# Fitting a helical minibinder to an Mce-associated membrane protein

How can a small protein cover greasy side chains while also satisfying the charged and polar groups around them? That is the problem posed by this site on an Mce-associated membrane protein from Amycolatopsis, where helices and strands present both kinds of chemistry. Every structure and binding outcome discussed here is a computational prediction, not a measurement.

Target sequence: MLSLTVLLTAAGVWCTVEAHSTSASAASSNHALTDQPATAEVTSAVSLTLNKIFSYTYDKTDVTENAAATLLRGHARDSYEKLFAQVRTMAPSQRLTLTSRVSATSVQYLTNDHAQLLVFLDQSATRGDSATPESAAAQLAVTAERIGGNWFVTDLAPR

Starting binder, 64 residues: DREERIEIVRELRDRLIEYIQERFEEAEESGDDGAVIAAFLALQTEFFRLAELEEELEELEEED

Predicted complex (target, then binder):
Amino acid sequence: MLSLTVLLTAAGVWCTVEAHSTSASAASSNHALTDQPATAEVTSAVSLTLNKIFSYTYDKTDVTENAAATLLRGHARDSYEKLFAQVRTMAPSQRLTLTSRVSATSVQYLTNDHAQLLVFLDQSATRGDSATPESAAAQLAVTAERIGGNWFVTDLAPR
Amino acid sequence: DREERIEIVRELRDRLIEYIQERFEEAEESGDDGAVIAAFLALQTEFFRLAELEEELEELEEED
């Protein structure tokens, strides 16, 4: 318990230090530490996005692909399309179903229209009609931008 | 130098594809659905890296 909490905290501090140096939007100031409603808003939008784009059933991969086209922008959309090309081939042939749920987030940097987050994702997958899933955890560095009043994920990188 | 970079990135991509294929082949040979799923979940970072290499190739080749 304590060691996991310490690791999450340390990773958050590290990412915050490195992320702050380049933001010209610093004129809006970083709200992540002091603005709980704004932090909750971007966290909710990012969590919803990741839960959707990293969950699919092998016979309905189109549903997930369409959701990603709506929820992602910029590099995240382009990268996800290439990543999902592998899923589109493998999921039907191997009958893979993936369910992902955000288990924790750390907002590293937040302005009125830009955010950087570290996200922890719990994943569970099955093959065919098997009742025995396998589980894993993933960590993602996420960049989000507010466009037209809505938050979109614009960059995704594994950690 | 650009052509050399293209060849390096292609080699990295091809080796990564081969690595991914080998991991799935090993899992399939076990006959255990759990092993295939575990391989899929363990390879998520590799799938992201493959996507990055494809993007880099696309950018490098477009400059022609």

The binder meets the target mainly through its second helix, with some help from the first. Each step alters the best design so far, called the incumbent, and is compared with it.

## 1. Position 49

We begin with glutamate in place of the binder's Arg49, a second-helix residue with no lasting target contact. The likely effect is that binding gets neither stronger nor weaker, so the incumbent stays. Glu49 is equally uninvolved, which probably explains why reversing the charge matters so little.

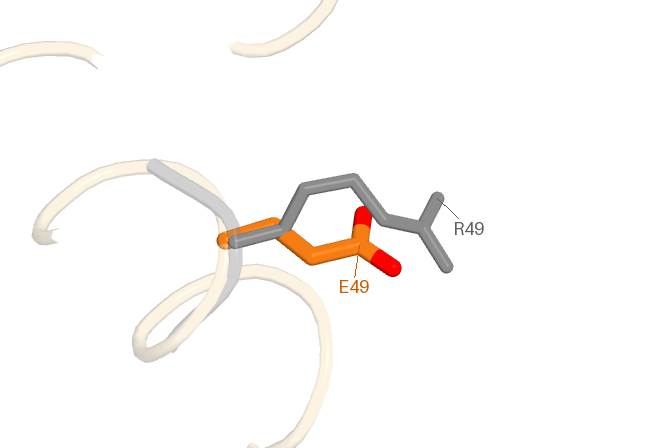
Glutamate in place of Arg49, with the old side chain gray and the new one orange; target residues, blue in the close-ups, are too distant to appear here. Only one of the repeated predictions is pictured each time, with dashes for its possible hydrogen bonds; the discussion ignores those that don't recur across predictions.

## 2. Positions 40 and 50

Glutamate goes in place of Phe40, which rests against the target's Met90 and Leu96, and alanine in place of Leu50, which touches the target's Gln86. Following these substitutions, the complex shows impaired predicted binding, and the incumbent stays. The variant cannot be placed reliably on the target. Burying a carboxylate among hydrophobic groups is plausibly costly, but the shortened side chain at 50 may share the blame.

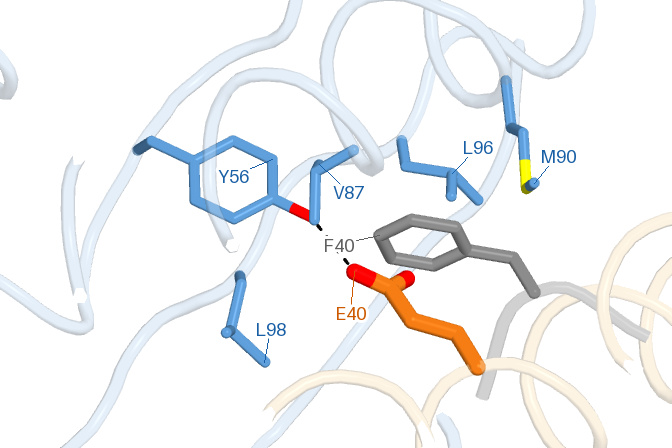
Glutamate in place of Phe40, with target Tyr56, Val87, Met90, Leu96 and Leu98.

## 3. Positions 40 and 51

Now valine goes in place of Phe40, beside target Met90 and Leu96, and leucine in place of Ala51, which lies against target Lys82 and Leu83. Benchmarked against the incumbent, the variant ranks lower for predicted binding and is set aside. Again no dependable arrangement emerges. Valine may be too short to reach its partners, or leucine too large for the space at 51; this pair cannot tell us which.

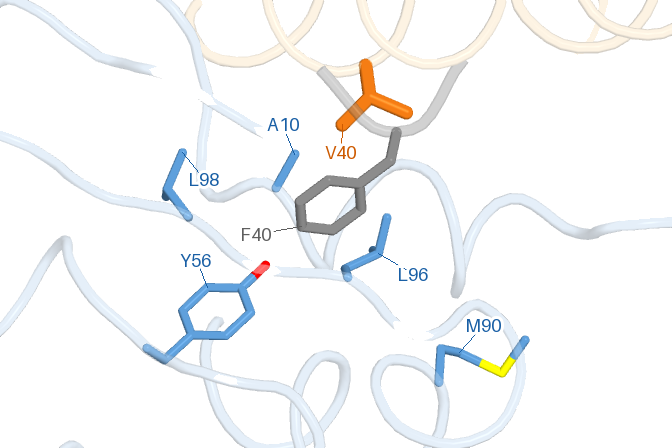
Valine in place of Phe40, with target residues including Tyr56, Met90, Leu96 and Leu98.

## 4. Positions 28 and 34

We try tyrosine in place of Glu28, a first-helix residue hydrogen-bonded to target Gln94, and histidine in place of Gly34, which only grazes target Glu134. The pair is expected to leave binding as is, and is not kept. Tyr28 gives up the hydrogen bond and just brushes target Arg127, while His34 touches target Thr132 and hydrogen-bonds to Glu134. The loss and gain may cancel, or both may be minor.

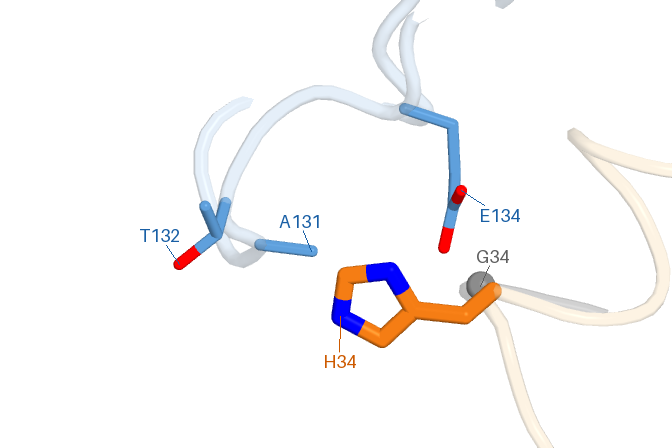
Histidine in place of Gly34, with target Ala131, Thr132 and Glu134.

## 5. Position 33

Next comes serine in place of Asp33, which forms a salt bridge with Arg127 on a target strand. What is modeled here appears to impair binding, so aspartate stays. The variant has no trustworthy bound structure to inspect. Serine is shorter and uncharged, so the natural inference is that the charge pair helps anchor this end of the second helix.

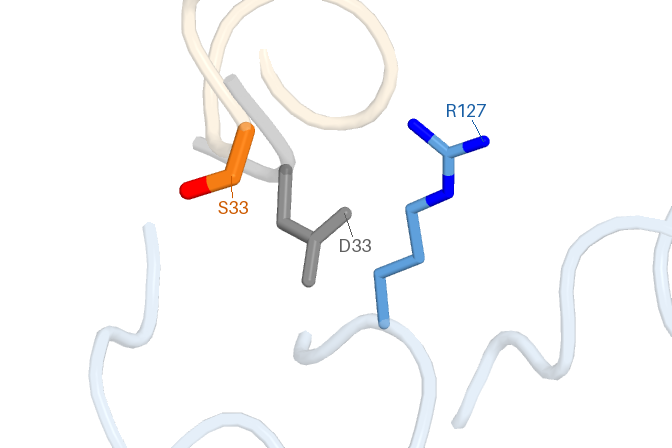
Serine in place of Asp33, with target Arg127.

## 6. Position 37

Consider phenylalanine in place of Ile37, which lies over the target's strand residues Ala125, Thr126, Arg127 and Glu134. This substitution compromises predicted affinity and is dropped. The prediction settles on no clear binding mode. A rigid aromatic ring may need more room than exists between the binder helix and these strands.

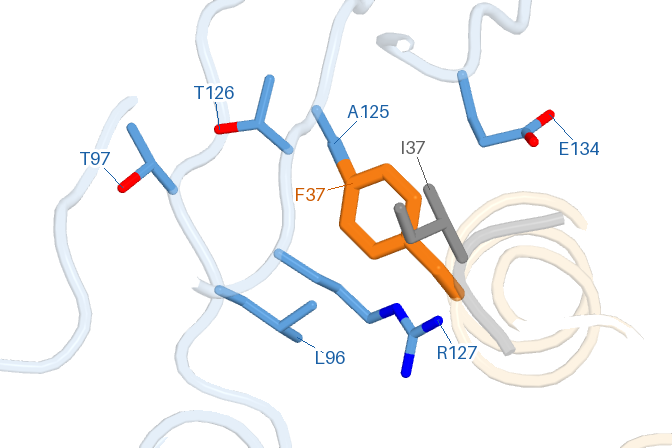
Phenylalanine in place of Ile37, with target residues including Ala125, Thr126, Arg127 and Glu134.

## 7. Position 54

Here we put phenylalanine in place of the binder's Glu54, which leans on target Lys82. The likely effect is that binding gets neither stronger nor weaker, and glutamate remains. The ring touches target Lys82 and Gln86. Elsewhere, binder Ile17 and Ile20 reach target Met90 as Phe40 leaves it, and binder Val36 meets target Gln94. Additional contacts, it seems, need not add up to a better interface.

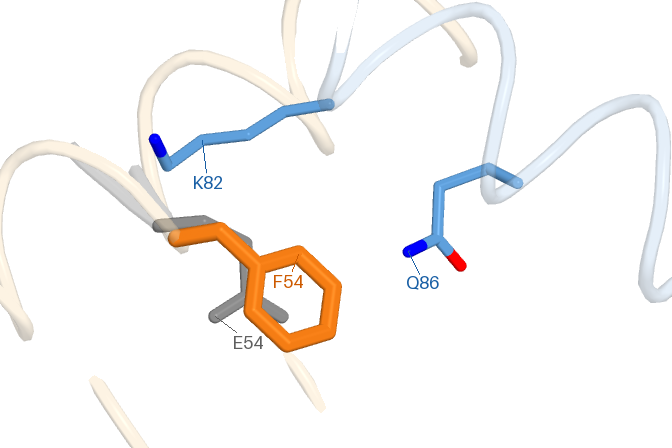
Phenylalanine in place of binder Glu54, with target Lys82 and Gln86.

## 8. Position 37

We return to the strands with alanine in place of Ile37, the neighbor of target Ala125, Thr126, Arg127 and Glu134. Following this substitution, the complex shows improved predicted binding, and the variant becomes the incumbent. Ala37 keeps these neighbors except Arg127. Binder Ala38 now reaches Glu134, although Phe40 loses target Met90. Together with step 6, this suggests a tight spot where a small side chain lets the helix settle against the strands.

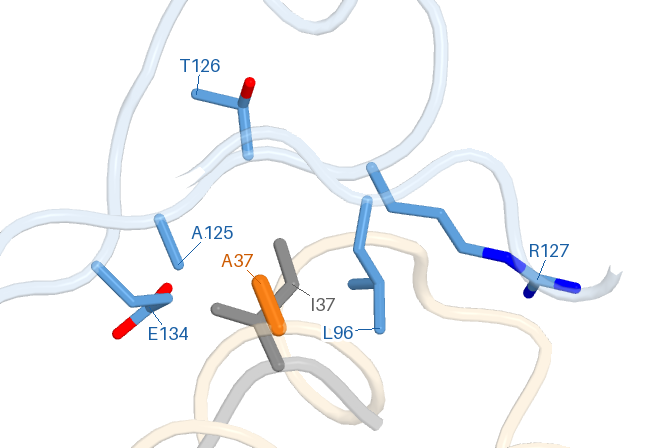
Alanine in place of Ile37, with target Leu96, Ala125, Thr126, Arg127 and Glu134.

## 9. Position 55

Next is valine in place of Glu55, which hydrogen-bonds to target His75 and the backbone of Ser79, and also touches Lys82. Benchmarked against the incumbent, this variant ranks higher for predicted binding and takes over, with Ala37 retained. Val55 sits against target His75, Asp78 and Ser79, while binder Glu52 picks up hydrogen bonds to His75 and Ser79. The benefit may come from removing a negative charge near Asp78 while another glutamate satisfies the polar partners.

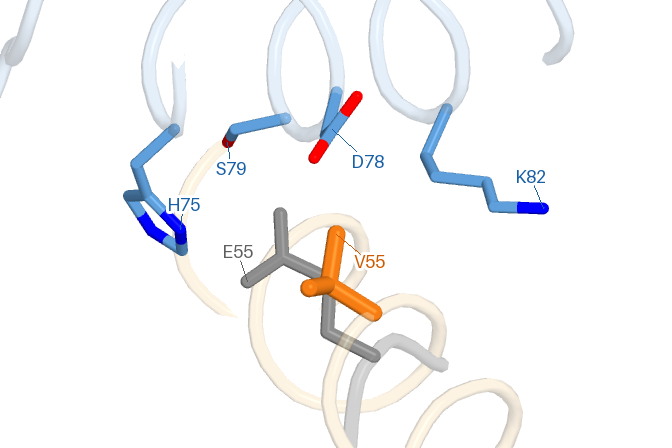
Valine in place of Glu55, with target His75, Asp78, Ser79 and Lys82.

## 10. Position 18

On the first helix, we try arginine in place of Glu18, which has no persistent target partner. This is expected to leave binding as is, and the incumbent stands. Arg18 finds no partner either, though binder Thr45 gains target Pro158 and binder Phe47 loses target Gln86. As in step 1, charge away from the interface seems unimportant.

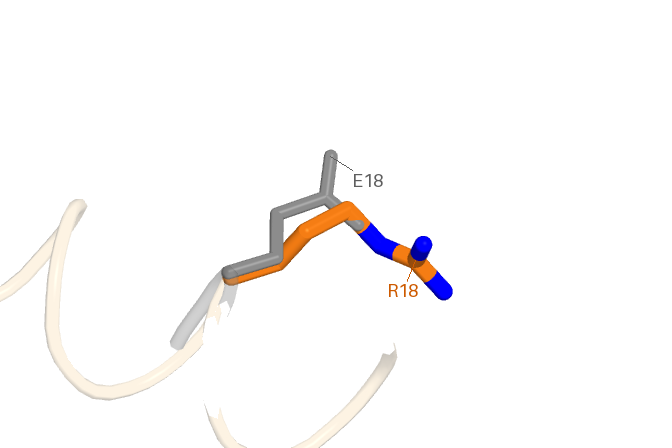
Arginine in place of Glu18, with no target residue near enough to draw.

## 11. Positions 52 and 54

Glutamine goes in place of both Glu52 and Glu54 of the binder. Glu52 hydrogen-bonds to target His75 and Ser79; Glu54 touches target Lys82 and now hydrogen-bonds to Gln86. The modeled change appears to impair binding severely, and both glutamates stay.

Gln52 abandons those partners for the backbone of target Leu156, and Gln54 keeps only Lys82. Binder Val55 loses His75, while binder Leu41, Thr45 and Phe48 gain target Gln123, Pro158 and Leu156, respectively. Since position 54 tolerates phenylalanine in step 7, suspicion falls on the loss of Glu52, but that test used an earlier incumbent and neither glutamine is tried alone.

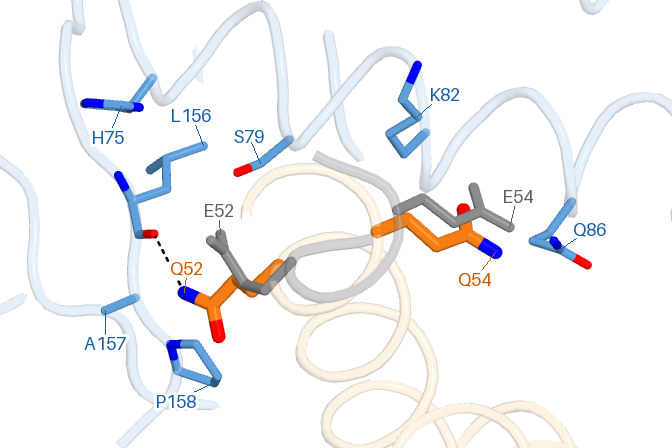
Glutamine in place of Glu52 and Glu54, with target residues including His75, Ser79, Lys82, Gln86 and Leu156.

## 12. Positions 15 and 40

We put glutamate in place of Arg15, a first-helix residue without a regular target contact, and tyrosine in place of Phe40, which now touches target Tyr56, Leu96 and Leu98. The pair spares predicted affinity without raising it, and is not adopted. Glu15 stays uninvolved. Tyr40 keeps the ring's partners, adds target Met90 and hydrogen-bonds to Tyr56, while binder Val55 loses target His75 and Ser79. The hydroxyl appears to fit, with no net reward.

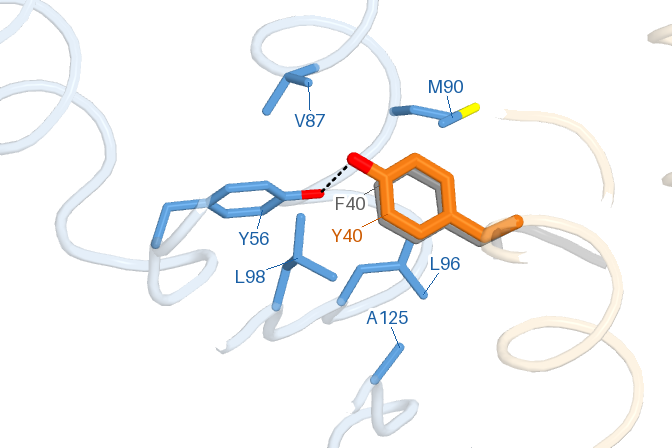
Tyrosine in place of Phe40, with target residues including Tyr56, Met90, Leu96 and Leu98.

## 13. Positions 24 and 47

Methionine goes in place of both Phe24, on the first helix, and Phe47, on the second. Each ring touches target Met90, and Phe47 also meets Gln86. The likely effect is that binding gets stronger, and both methionines join the incumbent.

Met24 keeps Met90. Met47 touches target Leu83, Gln86 and Met90, and its backbone hydrogen-bonds to Gln86. Binder Glu28 trades a salt bridge with target Arg127 for a hydrogen bond to Gln94; Phe40 regains Met90 but loses target Leu98, and binder Phe48 loses target Leu140. Flexible chains may follow this helical surface better than rigid rings, though neither methionine can be credited alone.

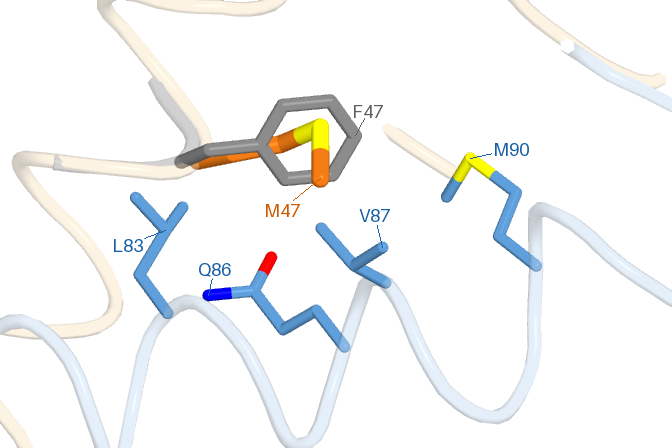
Methionine in place of Phe47, with target Leu83, Gln86, Val87 and Met90.

## 14. Position 48

Now we try valine in place of Phe48, whose ring sits among the target's Phe54, Leu83, Leu156 and Pro158. Following this substitution, the complex shows impaired predicted binding, so phenylalanine stays. Val48 reaches only Leu83 and Pro158. The smaller side chain probably leaves a hydrophobic recess underfilled.

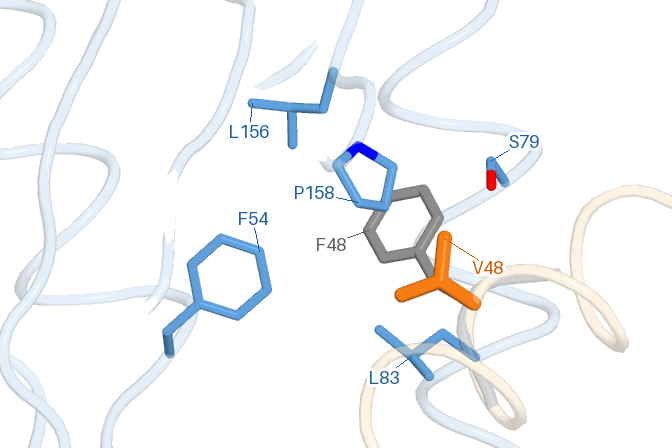
Valine in place of Phe48, with target Phe54, Ser79, Leu83, Leu156 and Pro158.

## 15. Position 34

Consider lysine in place of Gly34, which lies just within reach of target Glu134. Benchmarked against the incumbent, the variant ranks about equally for predicted binding and is not kept. Lys34 forms a salt bridge with Glu134, and binder Val55 gains target Ser79. As with histidine in step 4, the new polar interaction may merely repay the cost of displacing water.

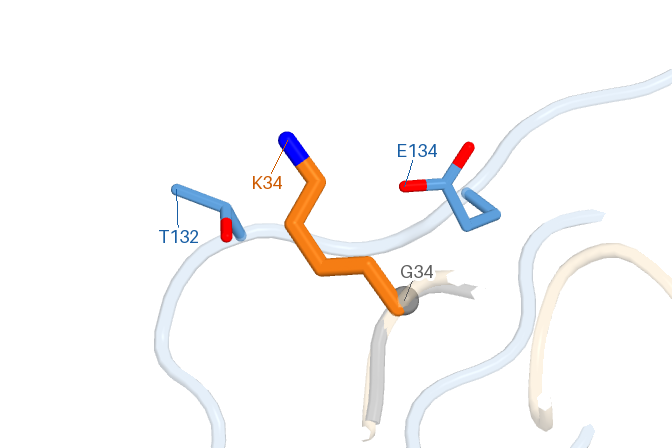
Lysine in place of Gly34, with target Thr132 and Glu134.

## 16. Position 28

Here histidine goes in place of Glu28, which touches and hydrogen-bonds to target Gln94. The substitution is expected to leave binding as is, and glutamate remains. His28 hydrogen-bonds to target Arg127 instead. Read alongside step 4, this suggests that the link to Gln94 is dispensable.

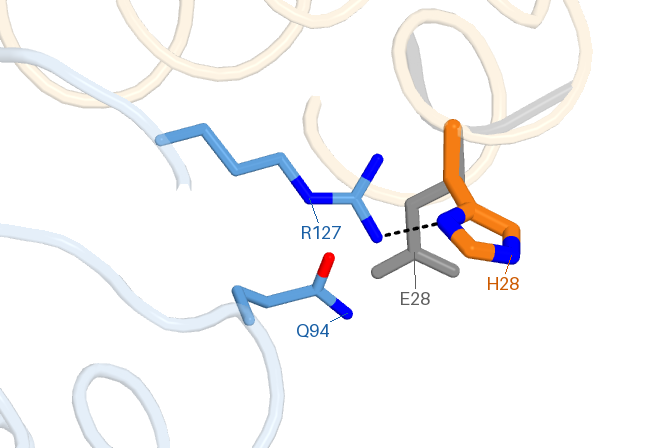
Histidine in place of Glu28, with target Gln94 and Arg127.

## 17. Position 40

We try leucine in place of Phe40, currently against target Tyr56, Met90 and Leu96. What is modeled appears to leave binding unaffected, and the incumbent holds. Leu40 retains only Leu96, while binder Gln44 gains a hydrogen bond to target Gln123. Aromaticity therefore seems optional here. Leucine may supply enough hydrophobic reach, or the new bond may compensate.

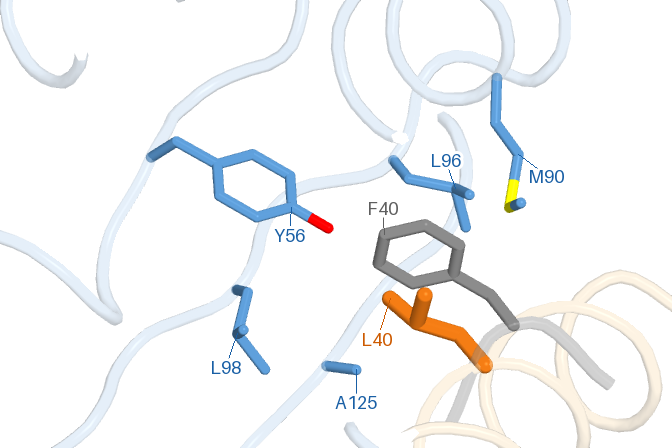
Leucine in place of Phe40, with target Tyr56, Met90, Leu96, Leu98 and Ala125.

## What this target wants from a binder

The best design carries Met24, Ala37, Met47 and Val55. Its predicted binding is far better than that of the starting binder, and its interface is modeled with confidence.

Final sequence: DREERIEIVRELRDRLIEYIQERMEEAEESGDDGAVAAAFLALQTEMFRLAELEVELEELEEED

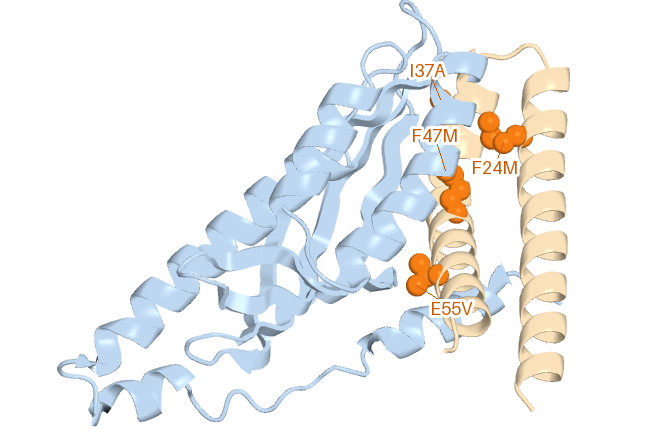
The final complex, with the target pale blue, the binder pale orange and side chains that differ from the start as orange spheres.

Along the target's strands, the predictions favor aspartate at binder position 33, opposite target Arg127, and a small residue at 37. Binder Leu41, never varied, covers target Ala125 and Glu134 through Ala136.

In the hydrophobic center, they favor a large side chain at binder position 48, where phenylalanine outperforms valine, and methionines at 24 and 47, tested together, around target Met90. Position 40 accepts phenylalanine, tyrosine or leucine against target Leu96.

Near target His75 and Ser79, they favor valine at binder position 55 and, less certainly, glutamate at 52. Binder Glu58, also untested, forms a salt bridge with target Lys82. Positions 15, 18, 28, 34 and 49 tolerate the changes tried.

The predictions argue against bulk at 37, serine at 33, shrinking 48, and neutralizing 52 and 54 together. Glutamate or valine at 40 also looks risky, although each is tested only alongside another substitution.